Designing a minibinder for an LprI-like protein

The target is a Xanthomonas protein containing a lysozyme inhibitor LprI-like N-terminal domain. Its site is a largely helical surface, rich in charged side chains, with an adjoining loop.

Target sequence, possibly a single domain: MLRPSYDTCISAAAGVTPTMQDCIDTEYEYQDGRLNTVYKALMAKLGDAEKNALREQQRKWISDRDEQCFYDPDSGQAGRVDAAECRLDMTAKRADELEAR

Starting binder, 82 residues: MDKEEFEKLEKAFAFHLKFTMSQPGSSPEEKKFAEKILKRLEKLKKSGISYKEKLFLLKLLIRIFASFMNPDYPYSDYNYLQ

In silico complex, binder last:
Amino acid sequence: MLRPSYDTCISAAAGVTPTMQDCIDTEYEYQDGRLNTVYKALMAKLGDAEKNALREQQRKWISDRDEQCFYDPDSGQAGRVDAAECRLDMTAKRADELEAR
Amino acid sequence: MDKEEFEKLEKAFAFHLKFTMSQPGSSPEEKKFAEKILKRLEKLKKSGISYKEKLFLLKLLIRIFASFMNPDYPYSDYNYLQ
Repeated sequence: MLRPSYDTCISAAAGVTPTMQDCIDTEYEYQDGRLNTVYKALMAKLGDAEKNALREQQRKWISDRDEQCFYDPDSGQAGRVDAAECRLDMTAKRADELEAR
Repeated sequence: MDKEEFEKLEKAFAFHLKFTMSQPGSSPEEKKFAEKILKRLEKLKKSGISYKEKLFLLKLLIRIFASFMNPDYPYSDYNYLQ
């Protein structure tokens, strides 16, 4: 789940695109770190066959996120924010999914 | 400066991606992903956005590629191309 501080940051940005981007980037660094932590914890308790399966699932998920959240750098500021939100949401959701396992 | 840092890092990353694509030891999935990331890198290089933004997005592409290639050792703990 996204942190309450993210909701506060977005509300304070008041629709200002560069400020919203800063909120997203800050929360992304947290959720990416959280994802790495829960992935490591899960890997540590799996046997070799299960580790290999999780690794392949993670590689596919990384590829799916990249495809789904692609940012064309010529699409302007709104496109950059949309892609960053996409990456953030998918990353937080994946961390939740792995944490539940 | 951002331009000089971008150009140096872009050259190194492009070389690494092309090497991955040509290496017989790379899996078909690795080659395909490297090709996709190289296309994104070329779009980034040619874009009209600032070098500050280019550098940020370049580092993001490197993190994505490194994480795909080795999910067990997340890039956030180490500079993949150092």

All structures and binding effects here are inferred by computation, not observed. Every replacement is in the binder, and each mutant is built from and compared with the working design, the best so far.

1. Problem: Binder Glu30 forms a salt bridge with target Arg59, and binder Leu60 packs against target Arg87. What do p.Glu30Tyr and p.Leu60Phe do? Solution: Predicted affinity falls sharply, with no reliable bound pose. Losing the charge pair or crowding Arg87 could be responsible.

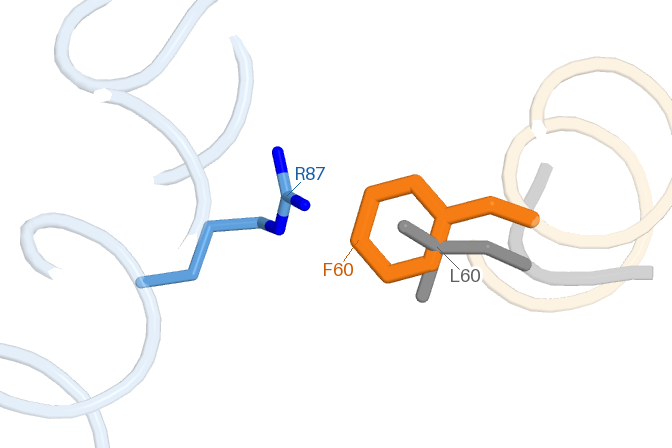
Replacement p.Leu60Phe beside target Arg87, with the old side chain gray, the new one orange and the target blue. Dashes in these pictures mark polar contacts in a single prediction; a bond that most other predictions lack is treated as absent in the text.

2. Problem: Binder Glu30 and Glu53 pair with target Arg59 and Arg80, respectively. How do p.Glu30Arg and p.Glu53Lys fare? Solution: The mutant is predicted to bind far worse and cannot be placed confidently. Both replacements aim positive charge at an arginine, so repulsion is plausible.

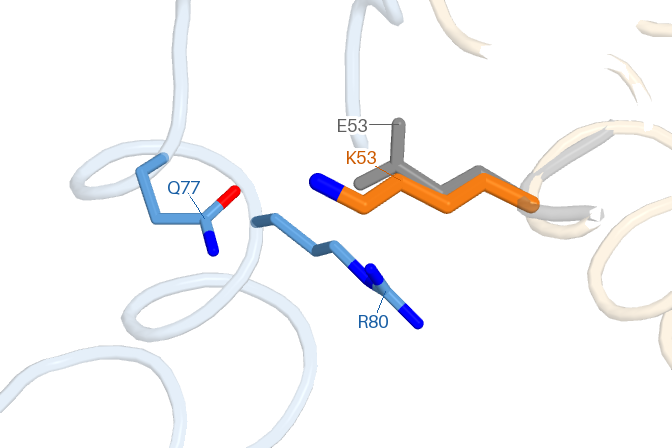
Replacement p.Glu53Lys, overlaid on the earlier pose, with target Gln77 and Arg80.

3. Problem: Binder Gly48 grazes target Asp74, Pro71 rests on target Arg55, Gln58 and Arg59, and Asp72 bonds to target Tyr39 and Arg55. What follows from p.Gly48His, p.Pro71Tyr and p.Asp72Leu? Solution: The combination is predicted to be very harmful. His48 stays peripheral, Tyr71 packs on target Tyr39, Gln58 and Ile62 and hydrogen-bonds to Gln58, and Leu72 meets target Arg59. These contacts apparently cannot replace the aspartate's polar bonds and the proline's rigidity.

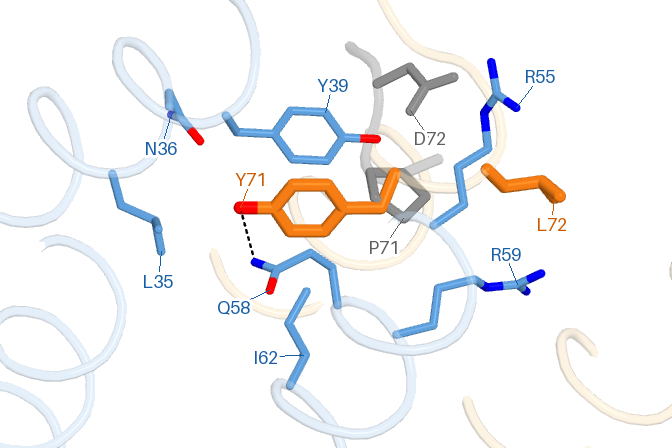
Replacements p.Pro71Tyr and p.Asp72Leu with target residues including Tyr39, Arg55, Gln58 and Arg59.

4. Problem: Binder Arg63 bridges to target Glu29 and Asp32, while Ile64 brushes target Ile62, Arg65 and Asp66. What about p.Arg63Gln with p.Ile64Phe? Solution: Predicted affinity falls. Gln63 only hydrogen-bonds to Asp32, Phe64 packs against target Arg65, Asp66 and Arg87, and binder Pro71 leaves target Arg59. The lost charge may outweigh the added packing.

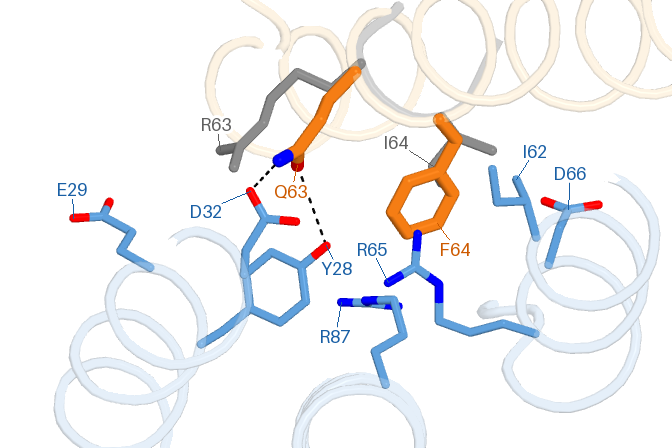
Replacements p.Arg63Gln and p.Ile64Phe with target residues including Glu29, Asp32, Arg65 and Asp66.

5. Problem: Binder Phe33 lies against target Ser63, and Glu53 pairs with target Arg80. How do p.Phe33Ile and p.Glu53Asp affect binding? Solution: Much worse binding is predicted, without a dependable pose. Aspartate preserves the charge, so losing the flat ring is the likelier, though unproven, cause.

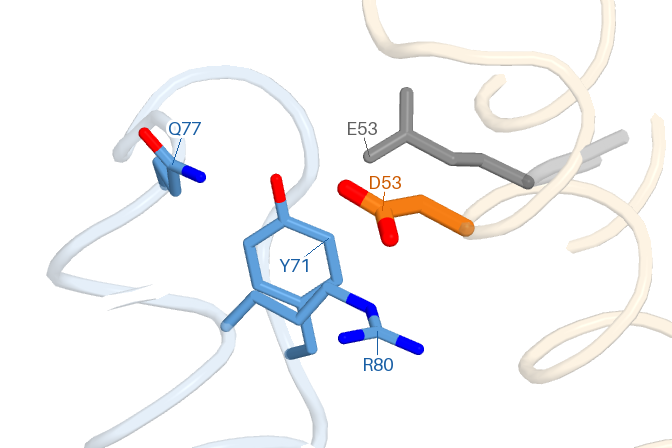
Replacement p.Glu53Asp with target Tyr71, Gln77 and Arg80.

6. Problem: Binder Arg40 bridges to target Asp66 and Glu67 and touches target Phe70. Binder Leu57 contacts target Tyr71, and Arg63 pairs with target Glu29 and Asp32. What do p.Arg40Asn, p.Leu57Ala and p.Arg63Lys do? Solution: They are predicted to be harmful together. Asn40 retains only Phe70, Ala57 still meets Tyr71, and Lys63 keeps Asp32. Binder Lys43 also loses its bridge to target Asp72. Fewer polar bonds and a smaller hydrophobic side chain may both contribute.

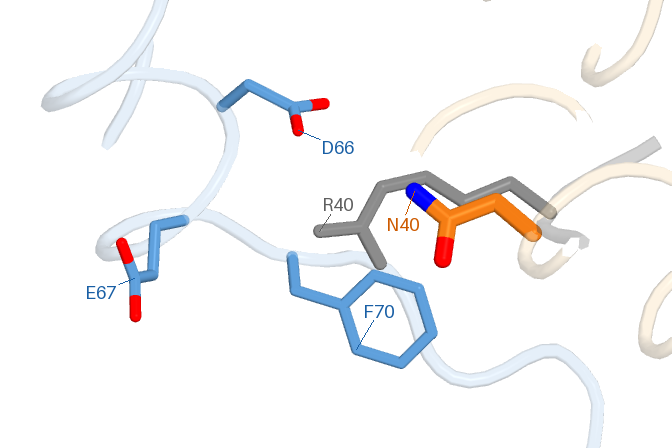
Replacement p.Arg40Asn with target Asp66, Glu67 and Phe70.

7. Problem: Binder Ser67 skims target Ile62, and Pro71 sits on target Arg55, Gln58 and Arg59. What happens with p.Ser67Gly and p.Pro71Ala? Solution: Predicted affinity falls steeply. Gly67 remains marginal. Ala71 keeps only Arg55 of those partners and gains a backbone hydrogen bond to target Tyr39, while binder Asp72 loses its bond there. Both replacements add flexibility, which may unsettle the loop.

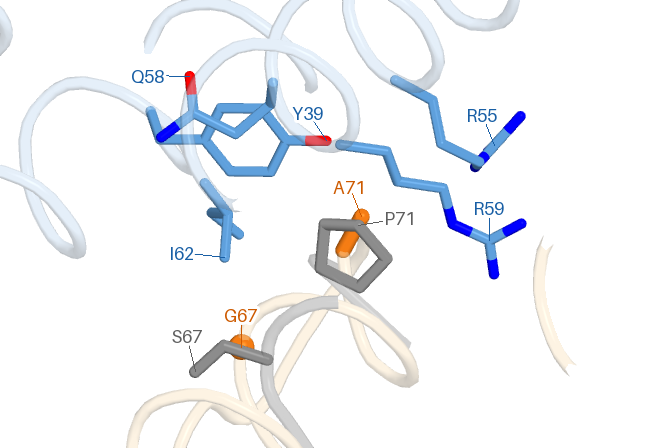
Replacements p.Ser67Gly and p.Pro71Ala with target Tyr39, Arg55, Gln58, Arg59 and Ile62.

8. Problem: Binder Phe19 has no lasting target contact, Arg40 engages target Asp66, Glu67 and Phe70, and Arg63 pairs with target Glu29 and Asp32. How do p.Phe19Glu, p.Arg40His and p.Arg63Lys fare? Solution: Predicted affinity rises, and this mutant becomes the working design. Glu19 stays off the interface, His40 hydrogen-bonds to Asp66 and packs on Phe70, and Lys63 bridges to Asp32. Binder Asp72 gains packing against target Arg55. Histidine may suit a spot both polar and aromatic, but the contacts do not clearly explain the gain.

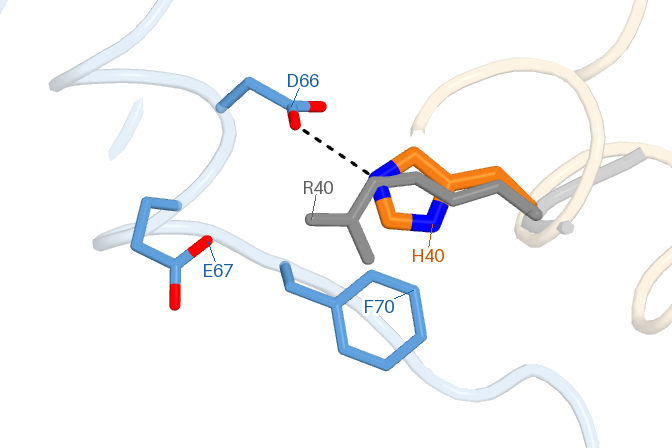
Replacement p.Arg40His with target Asp66, Glu67 and Phe70.

9. Problem: Binder Lys43 now leans on target Phe70, Glu53 pairs with target Arg80, and Phe56 contacts target Asp25. What follows from p.Lys43Tyr, p.Glu53Met and p.Phe56Asn? Solution: The mutant is predicted to bind worse. Tyr43 covers target Phe70 and Pro73, Met53 touches Arg80 without a salt bridge, and Asn56 loses steady contact. The losses probably exceed the tyrosine's contribution.

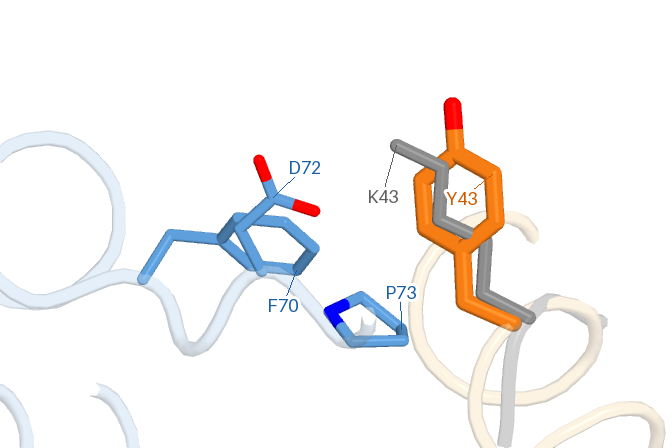
Replacement p.Lys43Tyr with target Phe70, Asp72 and Pro73.

10. Problem: Binder Lys36 bonds to target Ser63, Asp66 and Glu67, His40 meets target Asp66 and Phe70, and Leu44 grazes target Pro73. What do p.Lys36Asp, p.His40Tyr and p.Leu44Ser do? Solution: Predicted affinity falls greatly, and no convincing pose emerges. Asp36 would face an acidic patch, making repulsion one likely factor.

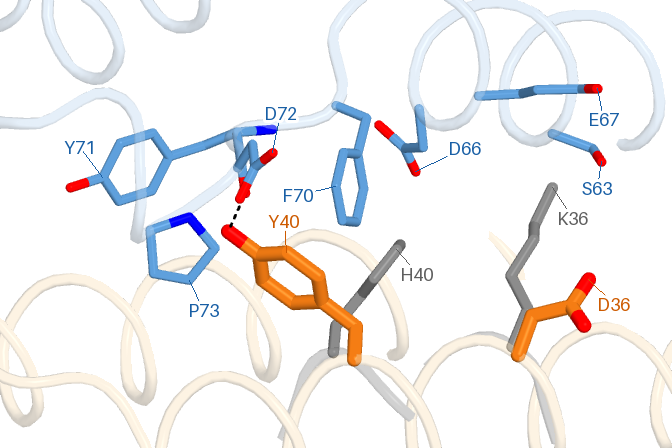
Replacements p.Lys36Asp and p.His40Tyr with target residues including Ser63, Asp66, Glu67 and Phe70.

11. Problem: Binder Ser47 touches target Pro73, and Glu53 bridges to target Arg80. What about p.Ser47Leu with p.Glu53Gln? Solution: The pair is predicted to be severely harmful, leaving the pose uncertain. Glutamine keeps glutamate's shape without its charge, suggesting that charge matters, although leucine might also crowd the target loop.

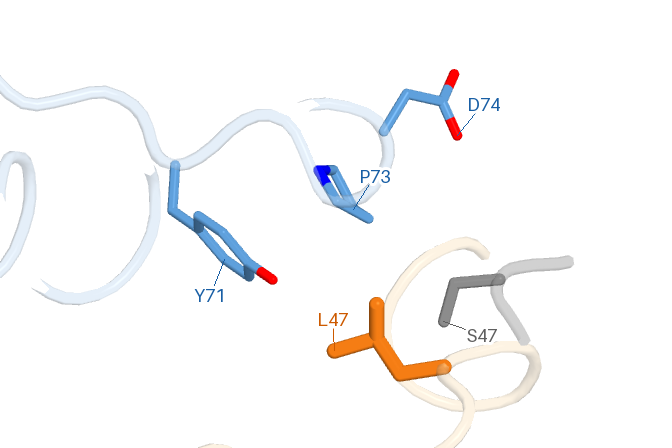
Replacement p.Ser47Leu with target Tyr71, Pro73 and Asp74.

12. Problem: Binder Lys43 contacts target Phe70, while Phe68 packs on target Arg59 and Ile62 and bonds to Arg59 through its backbone. How do p.Lys43Met and p.Phe68Val fare? Solution: Far worse binding is predicted, with no trustworthy pose. Valine may be too short to cover the surface that the ring occupied.

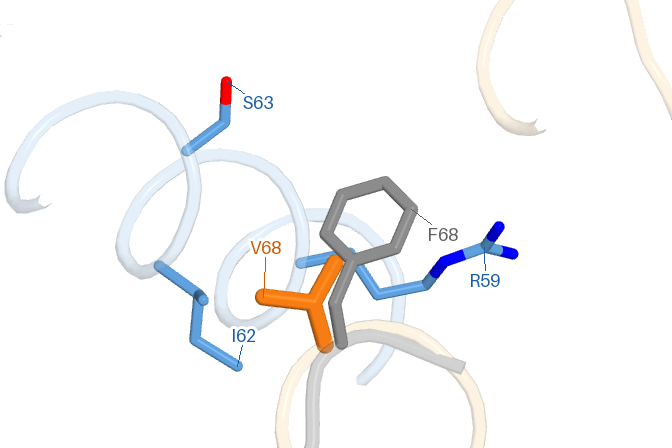
Replacement p.Phe68Val, overlaid on the earlier pose, with target Arg59, Ile62 and Ser63.

13. Problem: Binder Lys36 engages target Ser63, Asp66 and Glu67, Glu53 pairs with target Arg80, and Ile64 brushes target Ile62 and Arg65. What follows from p.Lys36His, p.Glu53Lys and p.Ile64Gln? Solution: Predicted affinity falls a long way. His36 only hydrogen-bonds to Asp66, Lys53 brings like charge close to Arg80, and Gln64 stays marginal. Poorer charge matching is the probable explanation.

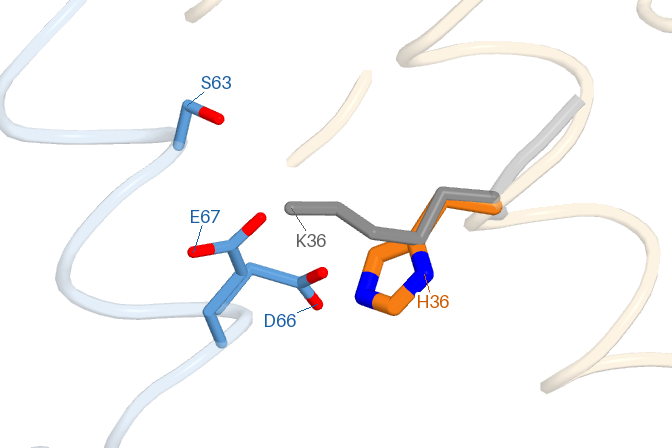
Replacement p.Lys36His with target Ser63, Asp66 and Glu67.

14. Problem: Binder Phe33 rests on target Ser63 and Asp66, Leu44 skims target Pro73, and Pro71 nestles among target Tyr39, Arg55, Gln58 and Arg59. What do p.Phe33Val, p.Leu44Ile and p.Pro71Gln do? Solution: The mutant is predicted to bind much worse and lacks a credible pose. Losing either ring could explain this, consistent with mutants 3, 5 and 7.

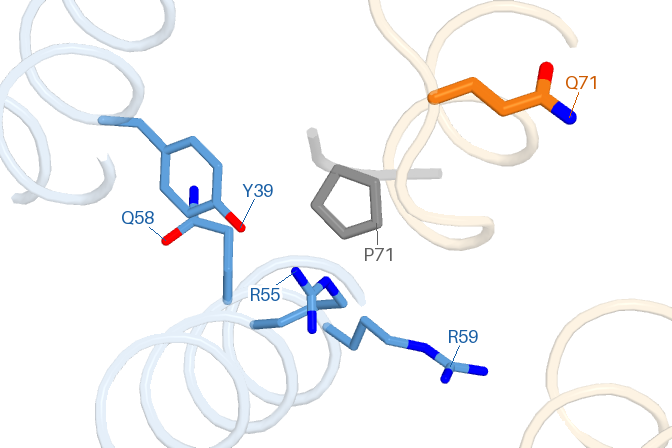
Replacement p.Pro71Gln, overlaid on the earlier pose, with target Tyr39, Arg55, Gln58 and Arg59.

15. Problem: Binder Glu30 pairs with target Arg59, Phe33 covers target Ser63 and Asp66, and Phe56 touches target Asp25. What happens with p.Glu30Arg, p.Phe33Val and p.Phe56Met? Solution: The set is predicted to be very harmful, and its placement is unreliable. Repulsion from Arg59 and lost aromatic packing may combine.

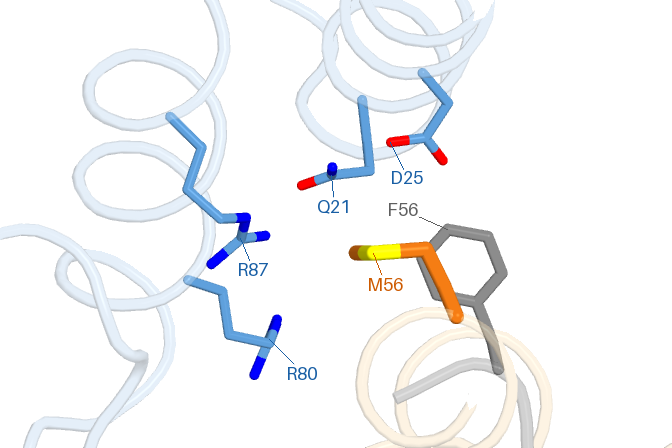
Replacement p.Phe56Met with target Gln21, Asp25, Arg80 and Arg87.

16. Problem: Binder Lys43 touches target Phe70, Leu60 meets target Arg87, and Asp72 bonds to target Tyr39 and Arg55. How do p.Lys43Tyr, p.Leu60Met and p.Asp72Glu fare? Solution: Predicted affinity falls sharply. Tyr43 only grazes target Pro73, and Met60 keeps Arg87. Glu72 retains the Arg55 bridge and reaches target Met43 but loses Tyr39. Side-chain length may matter here, although other contacts form and the size of the fall is not fully explained.

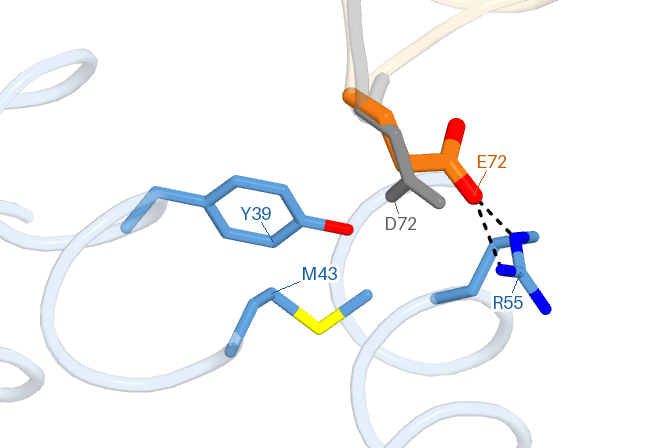
Replacement p.Asp72Glu with target Tyr39, Met43 and Arg55.

17. Problem: Binder Lys36 bonds to target Ser63, Asp66 and Glu67, and Glu53 pairs with target Arg80. What do p.Lys36Arg and p.Glu53Asp do? Solution: The pair is predicted to be helpful and is carried into the working design. Arg36 and Asp53 keep the same partners, so the contacts leave the gain unexplained, though arginine's broad charged tip may suit the acidic patch. Since Asp53 is tolerated here, suspicion in mutant 5 shifts further toward p.Phe33Ile.

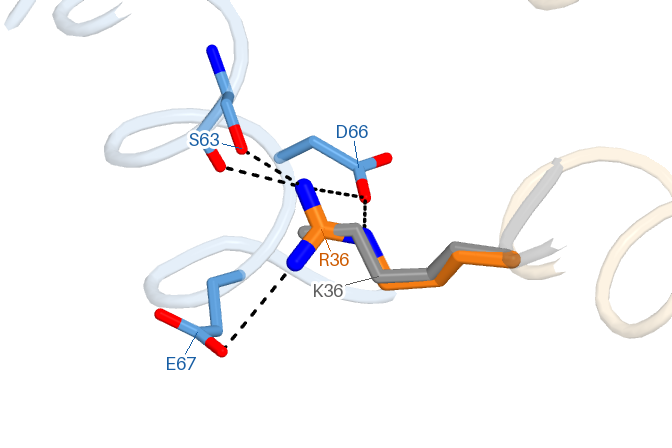
Replacement p.Lys36Arg with target Ser63, Asp66 and Glu67.

Mutant 17 is the best overall, carrying p.Phe19Glu, p.Lys36Arg, p.Arg40His, p.Glu53Asp and p.Arg63Lys. It is predicted to bind better than the starting design, with a confidently modelled interface.

Final sequence: MDKEEFEKLEKAFAFHLKETMSQPGSSPEEKKFAERILKHLEKLKKSGISYKDKLFLLKLLIKIFASFMNPDYPYSDYNYLQ

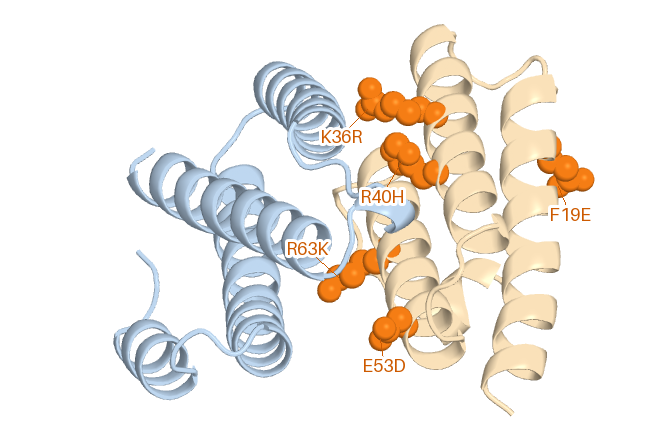
The final complex, with the target pale blue, the binder pale orange and side chains differing from the start as orange spheres.

What does this target want? No replacement was tested alone, so the advice rests on patterns. The predictions favor matched charges: binder Glu30 at target Arg59, Asp53 at target Arg80, Arg36 at target Asp66 and Glu67, and Lys63 at target Asp32. They also favor short, acidic Asp72 reaching both target Tyr39 and Arg55.

For packing, they favor aromatic binder residues: Phe33 over target Ser63, Phe56 against target Asp25, Phe68 on target Arg59 and Ile62, and His40 between target Asp66 and Phe70. Binder Pro71 fits among target Tyr39, Arg55, Gln58 and Arg59, while Ser47 and Leu57 meet the target loop at Pro73 and Tyr71.

The predictions argue against neutralizing or reversing the paired charges, trading those phenylalanines for nonaromatic side chains, or altering binder Pro71 and Asp72.